Engineer: The target is a cyanobacterial SLH domain-containing protein: MISRIRQVASTLCVVMVLQSTSAIVHAQTPATSSTPDAIQQVVSTGLMNNYADGQFHPERFISRAELASILVNAFGLDKRAAATQENLAEVQDVPASHWAFNNIQTVLKTGIMRGYRGNMFFPNQRVNRAEAFAIFAQAYGVYQFPDDTVAEILTPYPDAASIPTWARKSLATALNEGFVNIDAQGNIKPLQPITRGDMAYALSRYLTKQQQPGV

The starting design is a 70-residue minibinder: DDDYSDEDDDKFFREVMKRKEALGDDGMEEFFNSLSEKQRKRLLRLLQEDGDHELPGFIRELLEFMASLQ

Modelled complex:
Amino acid sequence: MISRIRQVASTLCVVMVLQSTSAIVHAQTPATSSTPDAIQQVVSTGLMNNYADGQFHPERFISRAELASILVNAFGLDKRAAATQENLAEVQDVPASHWAFNNIQTVLKTGIMRGYRGNMFFPNQRVNRAEAFAIFAQAYGVYQFPDDTVAEILTPYPDAASIPTWARKSLATALNEGFVNIDAQGNIKPLQPITRGDMAYALSRYLTKQQQPGV
Amino acid sequence: DDDYSDEDDDKFFREVMKRKEALGDDGMEEFFNSLSEKQRKRLLRLLQEDGDHELPGFIRELLEFMASLQ
């Protein structure tokens, strides 16, 4: 019995390594997708909404509160938080009347986003592309690459040195999964503010993956 | 015993960061000038103590701004 359990564990490790290798090769391909098609898809599926004026506003920057709201909706994080939750997370700058209060509580309880010193969340601050895509990949939640594989994934991008150290592993996963829209020069632009159009792109790629499940 | 308690540092941080947010991104120099030299050193220490994990870009920019003025 014990040797069978160890044999199964060894087999699973080999499969995981092979799958990671295949994912690395796939991540080397630059992705250029039409943002208008992505916007139509995320609006029609309800993952993101137009504003009251009927427009999407793809150039608008996303705040930390808006990122939390998008992720809770797209990944159903409220169901995960409900399984672990009886007490509110302490947050000093997000009152119960805040429009994103429940979404912010959910991302704090699930650990997808965190607060800072003094129990500050900073709900109105902008999020850069590296941070947002890293958090997106953490919410997606399927794997992290070892360091040498992360380095291989990041090497083709001329501006990879600008990626914050804490975000490198998760951003490598986001790149490998095709969530990151790369510019025509092959740049990630990790320190630029993320836009609603960028989030629509990432969500559109996520939806495509769900439509092709292994079952 | 030169430092306040963690609770005192947290209260200081909240008060200072609310001031910074009220001044907005265009008000970074006004924010800096609103702090005494002692408050600037305390803020810089607290920003550096938060470590490397999931630090938001605007906090890192503030840290870099504070550090550049020595």

Where do they meet?

Analyst: Mostly on target loops carrying Y116, R117, M120, F122 and Q125, with E131 and W166 on neighbouring helices. The binder uses helices 1, 3 and 4, plus the loop before helix 4. Every structure and binding outcome here comes from computation, not experiment.

Engineer: Does E54Q, in that binder loop, disrupt association with the target?

Analyst: No, predicted association is essentially unaffected. Glutamine still rests against target R114 and W166, adding contact with target I135 and a hydrogen bond to R114's backbone. The charge seems dispensable here, but the starting design remains the running best.

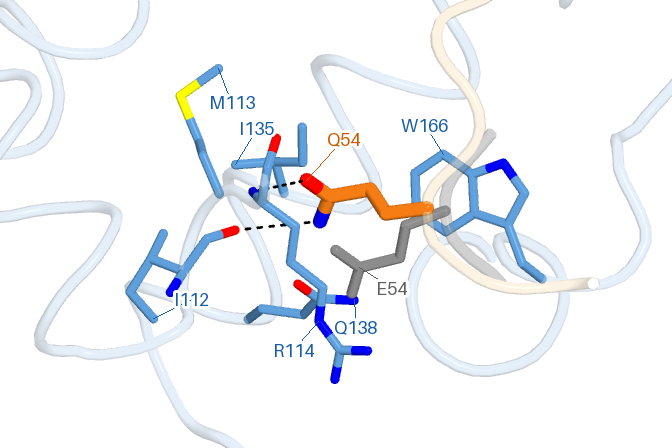
E54Q near target R114, I135 and W166, with the old side chain gray, the new one orange and target residues blue. Dashes in these pictures mark polar contacts in a single prediction; a bond that most other predictions lack is treated as absent in the text.

Engineer: In which direction does the adjacent substitution H53T push binding?

Analyst: Nowhere; predicted binding stays put. Histidine only grazes target R114 and W166, and threonine makes no lasting contact, so there is probably little to lose. H53 stays.

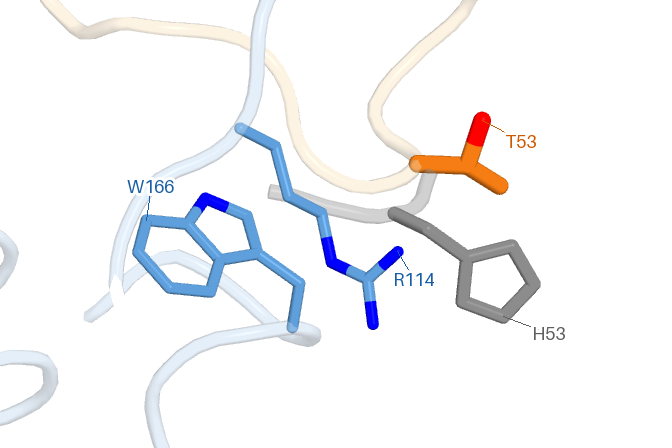
H53T beside target R114 and W166.

Engineer: Is the P56K candidate, in the same loop, a stronger binder?

Analyst: No, it's predicted to be weaker. Proline lies against target Y116, while the lysine candidate cannot be placed reliably. Proline's ring may both suit the aromatic surface and stiffen the loop, so it stays.

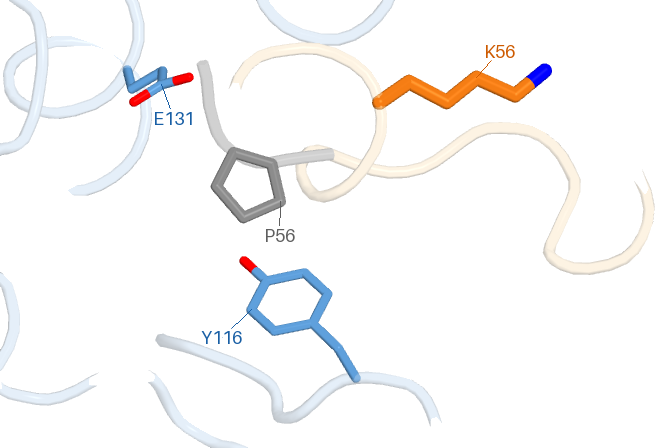
P56K overlaid on the earlier pose, with target Y116 and E131.

Engineer: How would you classify the effect of L46E, in helix 3, on affinity: enhancing, neutral or detrimental?

Analyst: Detrimental, by prediction, so leucine stays. It leans on target R117, and with glutamate no dependable binding arrangement emerges. An acid beside arginine sounds attractive, but this spot may need nonpolar contact with arginine's hydrocarbon stem.

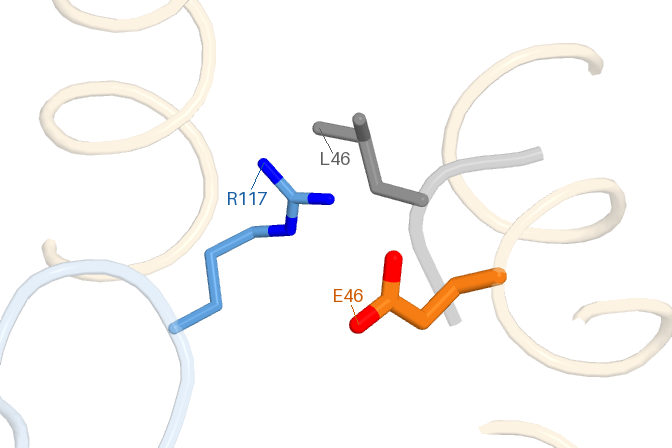
L46E overlaid on the earlier pose, with target R117.

Engineer: True or false: with F13I, in helix 1, the candidate no longer binds as well as the running best.

Analyst: True, it's expected to bind less well, and it's dropped. Phenylalanine spans target R117, M120 and F122; with isoleucine, the binder's placement is uncertain. A shorter, branched side chain probably cannot cover the same patch.

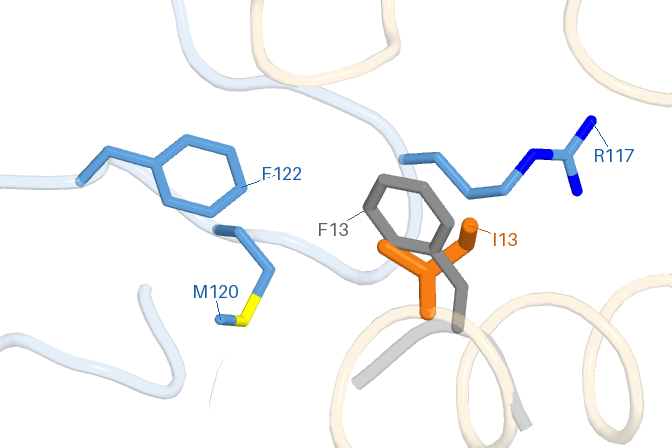
F13I overlaid on the earlier pose, with target R117, M120 and F122.

Engineer: Does R14Y, next along the helix, disrupt association?

Analyst: No, modelled association is about the same, and R14 stays. Tyrosine keeps contact with target Q92 and M120 but loses target G118, including a hydrogen bond to its backbone. Binder L46 also leaves target R117. Gains may compensate: binder M17 reaches target M120, and binder K20 hydrogen-bonds to target Q125.

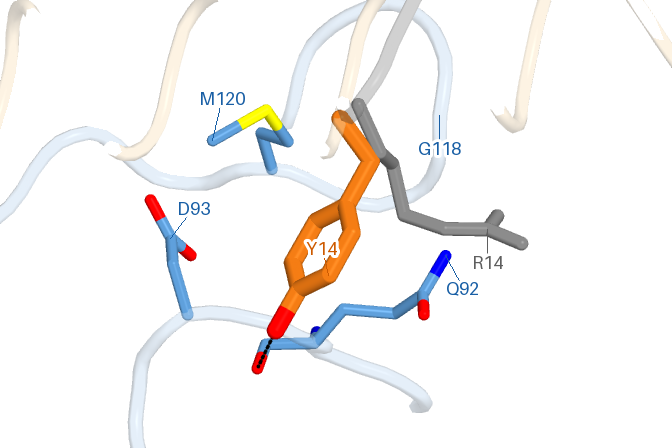
R14Y among target Q92, D93, G118 and M120.

Engineer: Which way does L63E, in helix 4, move binding?

Analyst: Neither way, in the prediction. Neither side chain holds on to the target, which may be why a charge is tolerated. The substitution isn't kept.

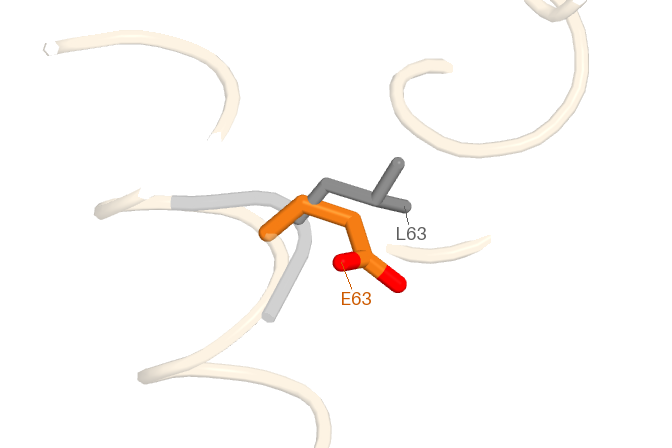
L63E, with no target residue close enough to draw.

Engineer: Does I59M, also in helix 4, make a stronger binder?

Analyst: No, it's predicted to bind about as well. Both hydrophobic side chains sit against target F122, so methionine seems an adequate stand-in, although binder F13 loses touch with target M120. I59 stays.

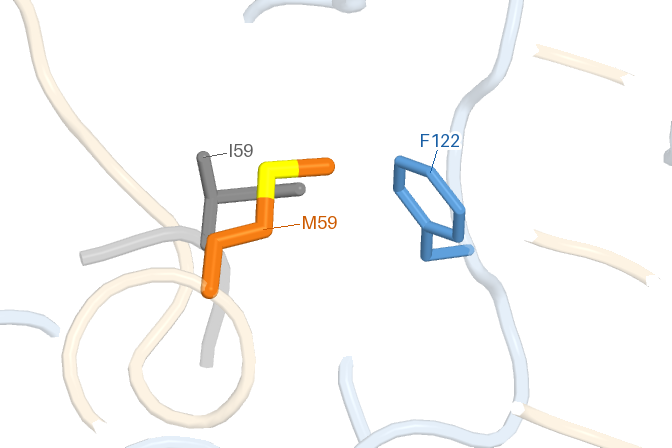
I59M beside target F122.

Engineer: Is Q39E, in helix 3, enhancing, neutral or detrimental?

Analyst: Enhancing for computed affinity, and this becomes the running best. Neither residue makes a persistent target contact, so contacts don't explain the gain. Extra negative charge might suit this arginine-rich site at a distance, but that is conjecture.

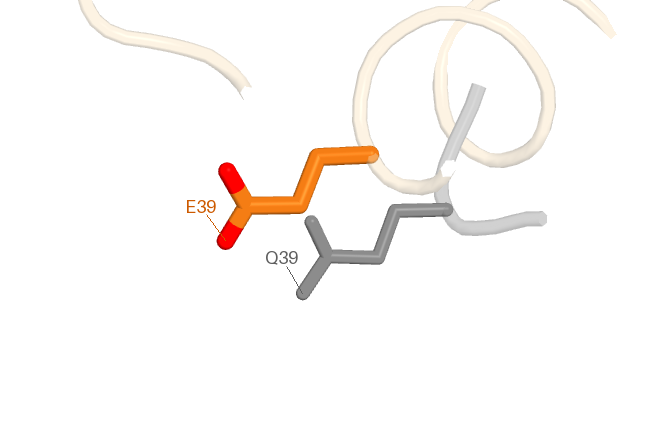
Q39E, with no target residue near enough to show.

Engineer: True or false: adding E61K, in helix 4, leaves binding below the running best.

Analyst: True, predicted binding falls, so E61 stays. Neither residue engages the target directly. Elsewhere, binder H53 gains a hydrogen bond to target R114, while binder D50 loses one to target Y116. That exchange, or reversing a charge on a binder facing several arginines, could be responsible.

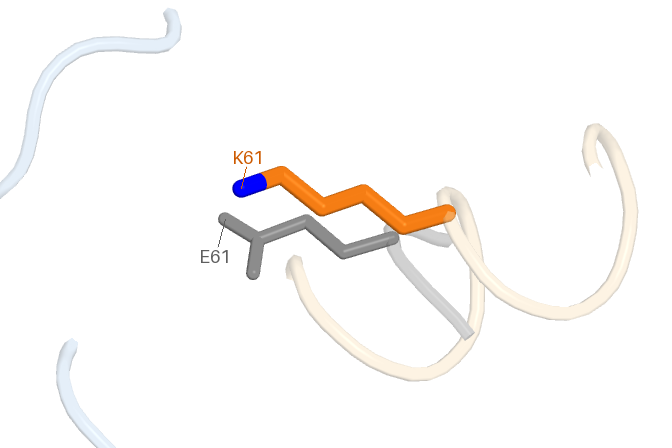
E61K, with no target residue within drawing range.

Engineer: Does G27N, in the loop after helix 1, disrupt association?

Analyst: No, computed association holds level. Neither glycine nor asparagine has a stable target contact, and the loop apparently accommodates both. The running best keeps glycine.

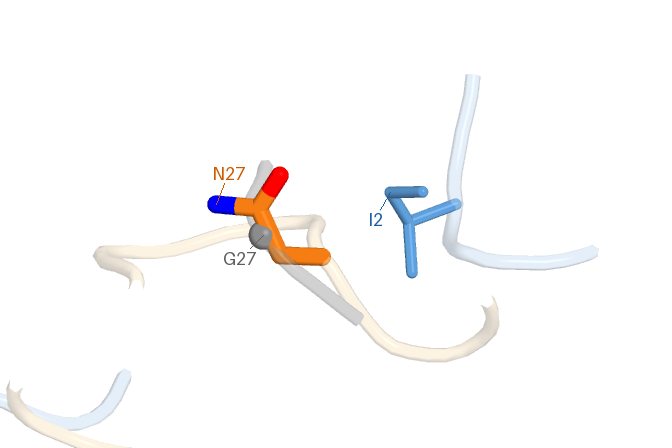
G27N with target I2.

Engineer: In which direction does D50M, in helix 3, push binding?

Analyst: Upward, by prediction, so it joins Q39E in the running best. Aspartate forms a salt bridge with target R117 and both touches and hydrogen-bonds to target Y116. Methionine keeps only the packing against Y116, suggesting that a nonpolar partner suits that ring.

The binder also shifts, which may contribute. Its H53 settles against target R114 and Y116, its E54 switches salt bridges from target R114 to R64, and its F13 and L55 leave Y116.

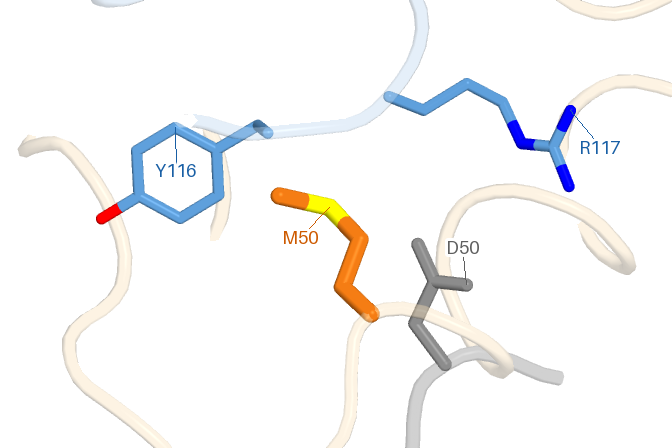
D50M beside target Y116 and R117.

Engineer: Is A22K+E54P, changing helix 1 and the loop before helix 4, a stronger binder?

Analyst: No, it's modelled as weaker, and neither substitution is kept. Position 22 has no regular target partner either way. Binder E54 has its salt bridge to target R64, hydrogen bonds to target Y116, and packing against target V127, E131, I135 and W166. Proline touches only target R114 and W166. Binder L55 also loses a backbone hydrogen bond to target E131, and binder P56 leaves target R64 and Q125. Those losses are a plausible cause, but the pair doesn't separate the two effects.

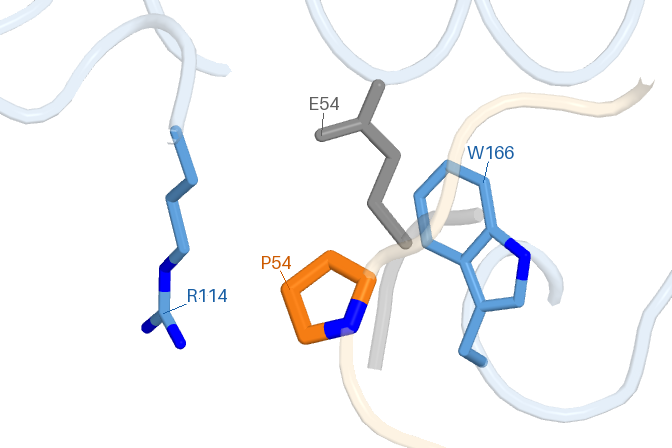
E54P with target R114 and W166, the old binder overlaid on the new pose.

Engineer: How would you classify F13D+E54N, in that same helix and loop?

Analyst: Strongly detrimental to predicted affinity, so it's discarded. No trustworthy placement remains to compare with binder F13's hold on target R117, M120 and F122, or with binder E54's polar network. Putting a charge on a largely hydrophobic patch is probably costly, consistent with F13I, though E54N may share the blame.

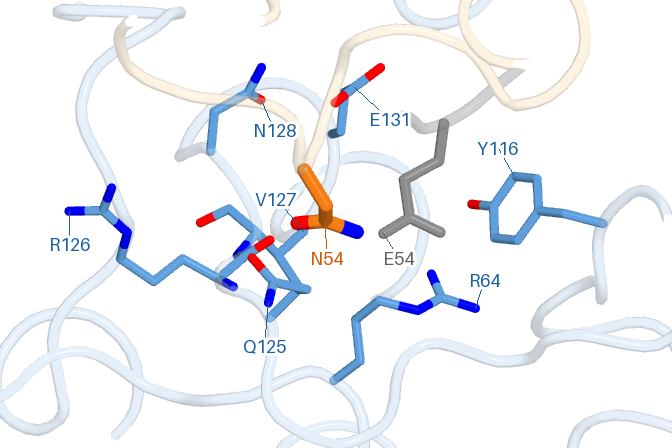
E54N overlaid on the earlier pose, with target residues including R64, Y116, V127 and E131.

Engineer: True or false: A22K+G27N binds less well than the running best.

Analyst: True, according to the prediction, and it's set aside. Neither position grips the target before or after, yet the binder moves. Its H53 leaves target Y116, and its E54 loses the target R64 salt bridge and a Y116 hydrogen bond. New contacts join binder E21, D25 and E54 to target N124, R126 and R114, respectively. G27N's earlier neutrality casts suspicion on A22K, but that result comes from a design without D50M.

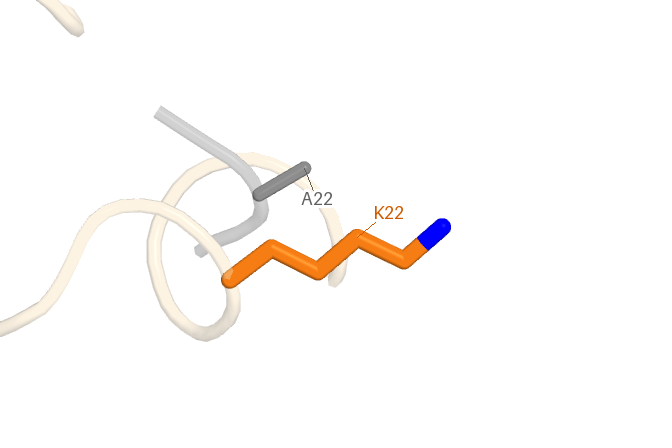
A22K, with no target residue close enough to appear.

Engineer: Does I59L, back in helix 4, disrupt association?

Analyst: Yes, predicted association weakens, so I59 stays. In the running best, isoleucine has no consistent target contact. Leucine reaches target F122, and binder G57 gains a backbone hydrogen bond to target E131. But the binder repositions, parting its H53 from target R114 and Y116, and its E54 from target R64. Since methionine is tolerated in the starting design, the cost may depend on side-chain shape and the surrounding pose.

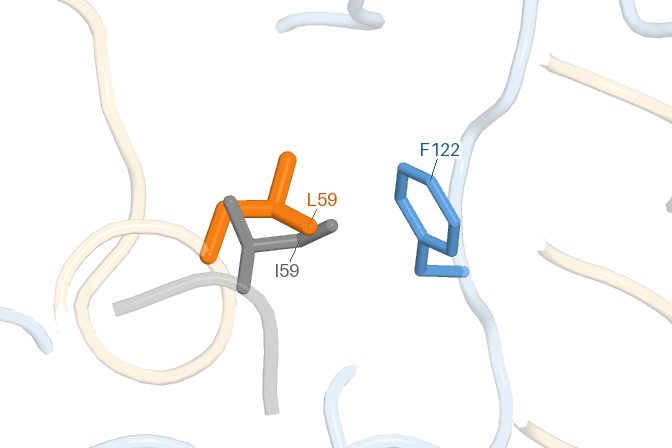
I59L beside target F122.

Engineer: Which way does E21V+L69Q, in helices 1 and 4, push binding?

Analyst: Upward in the prediction, making it the running best. Valine trades glutamate's hydrogen bond to target Q125 for packing against target F122 and Q125, while position 69 stays out of steady contact. Binder E54 and I59 now touch target R114 and F122, respectively, and binder G57 makes a backbone hydrogen bond to target E131. Binder H53 leaves target Y116, and E54 loses a hydrogen bond there and its salt bridge to target R64. Valine plausibly extends the hydrophobic patch, but neither substitution is tested alone.

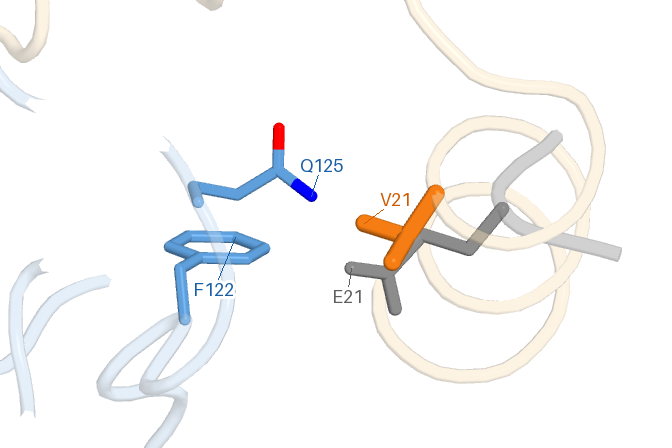
E21V beside target F122 and Q125.

Engineer: Which design is best overall?

Analyst: E21V+Q39E+D50M+L69Q, which has a confidently modelled interface and is predicted to bind far better than the start: DDDYSDEDDDKFFREVMKRKVALGDDGMEEFFNSLSEKERKRLLRLLQEMGDHELPGFIRELLEFMASQQ

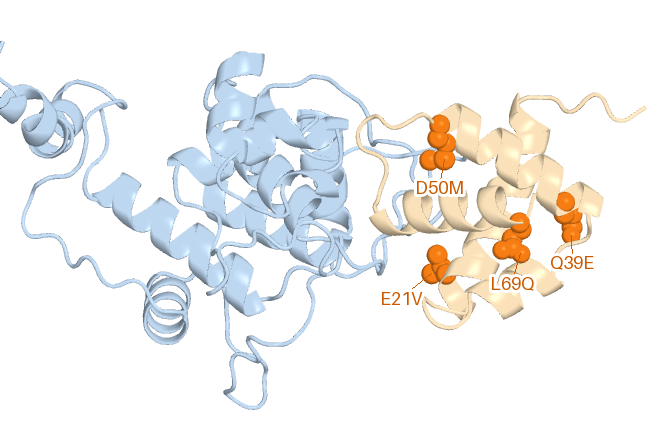
The final complex, with the target pale blue, the binder pale orange and side chains that differ from the start as orange spheres.

Engineer: What does this target want from a binder?

Analyst: The predictions favor hydrophobic cover for target F122, supplied by binder F13, M17, V21, F58 and I59, with an aromatic ring at 13. Target Y116 appears to suit nonpolar partners, binder M50 and P56. Target R117 takes packing from binder F13 and L46 and salt bridges from binder D10 and E49. Around these, binder D25 pairs with target R126, binder G57's backbone bonds to target E131, and binder E54 lies against target R114 and W166. Positions 14 and 53 look more forgiving.

They disfavor replacing the rings at 13 and 56, putting an acid at 46, or using leucine at 59. Away from the interface, they favor glutamate at 39 and 61, and every candidate adding a lysine is predicted to bind less well, though charge isn't established as the cause.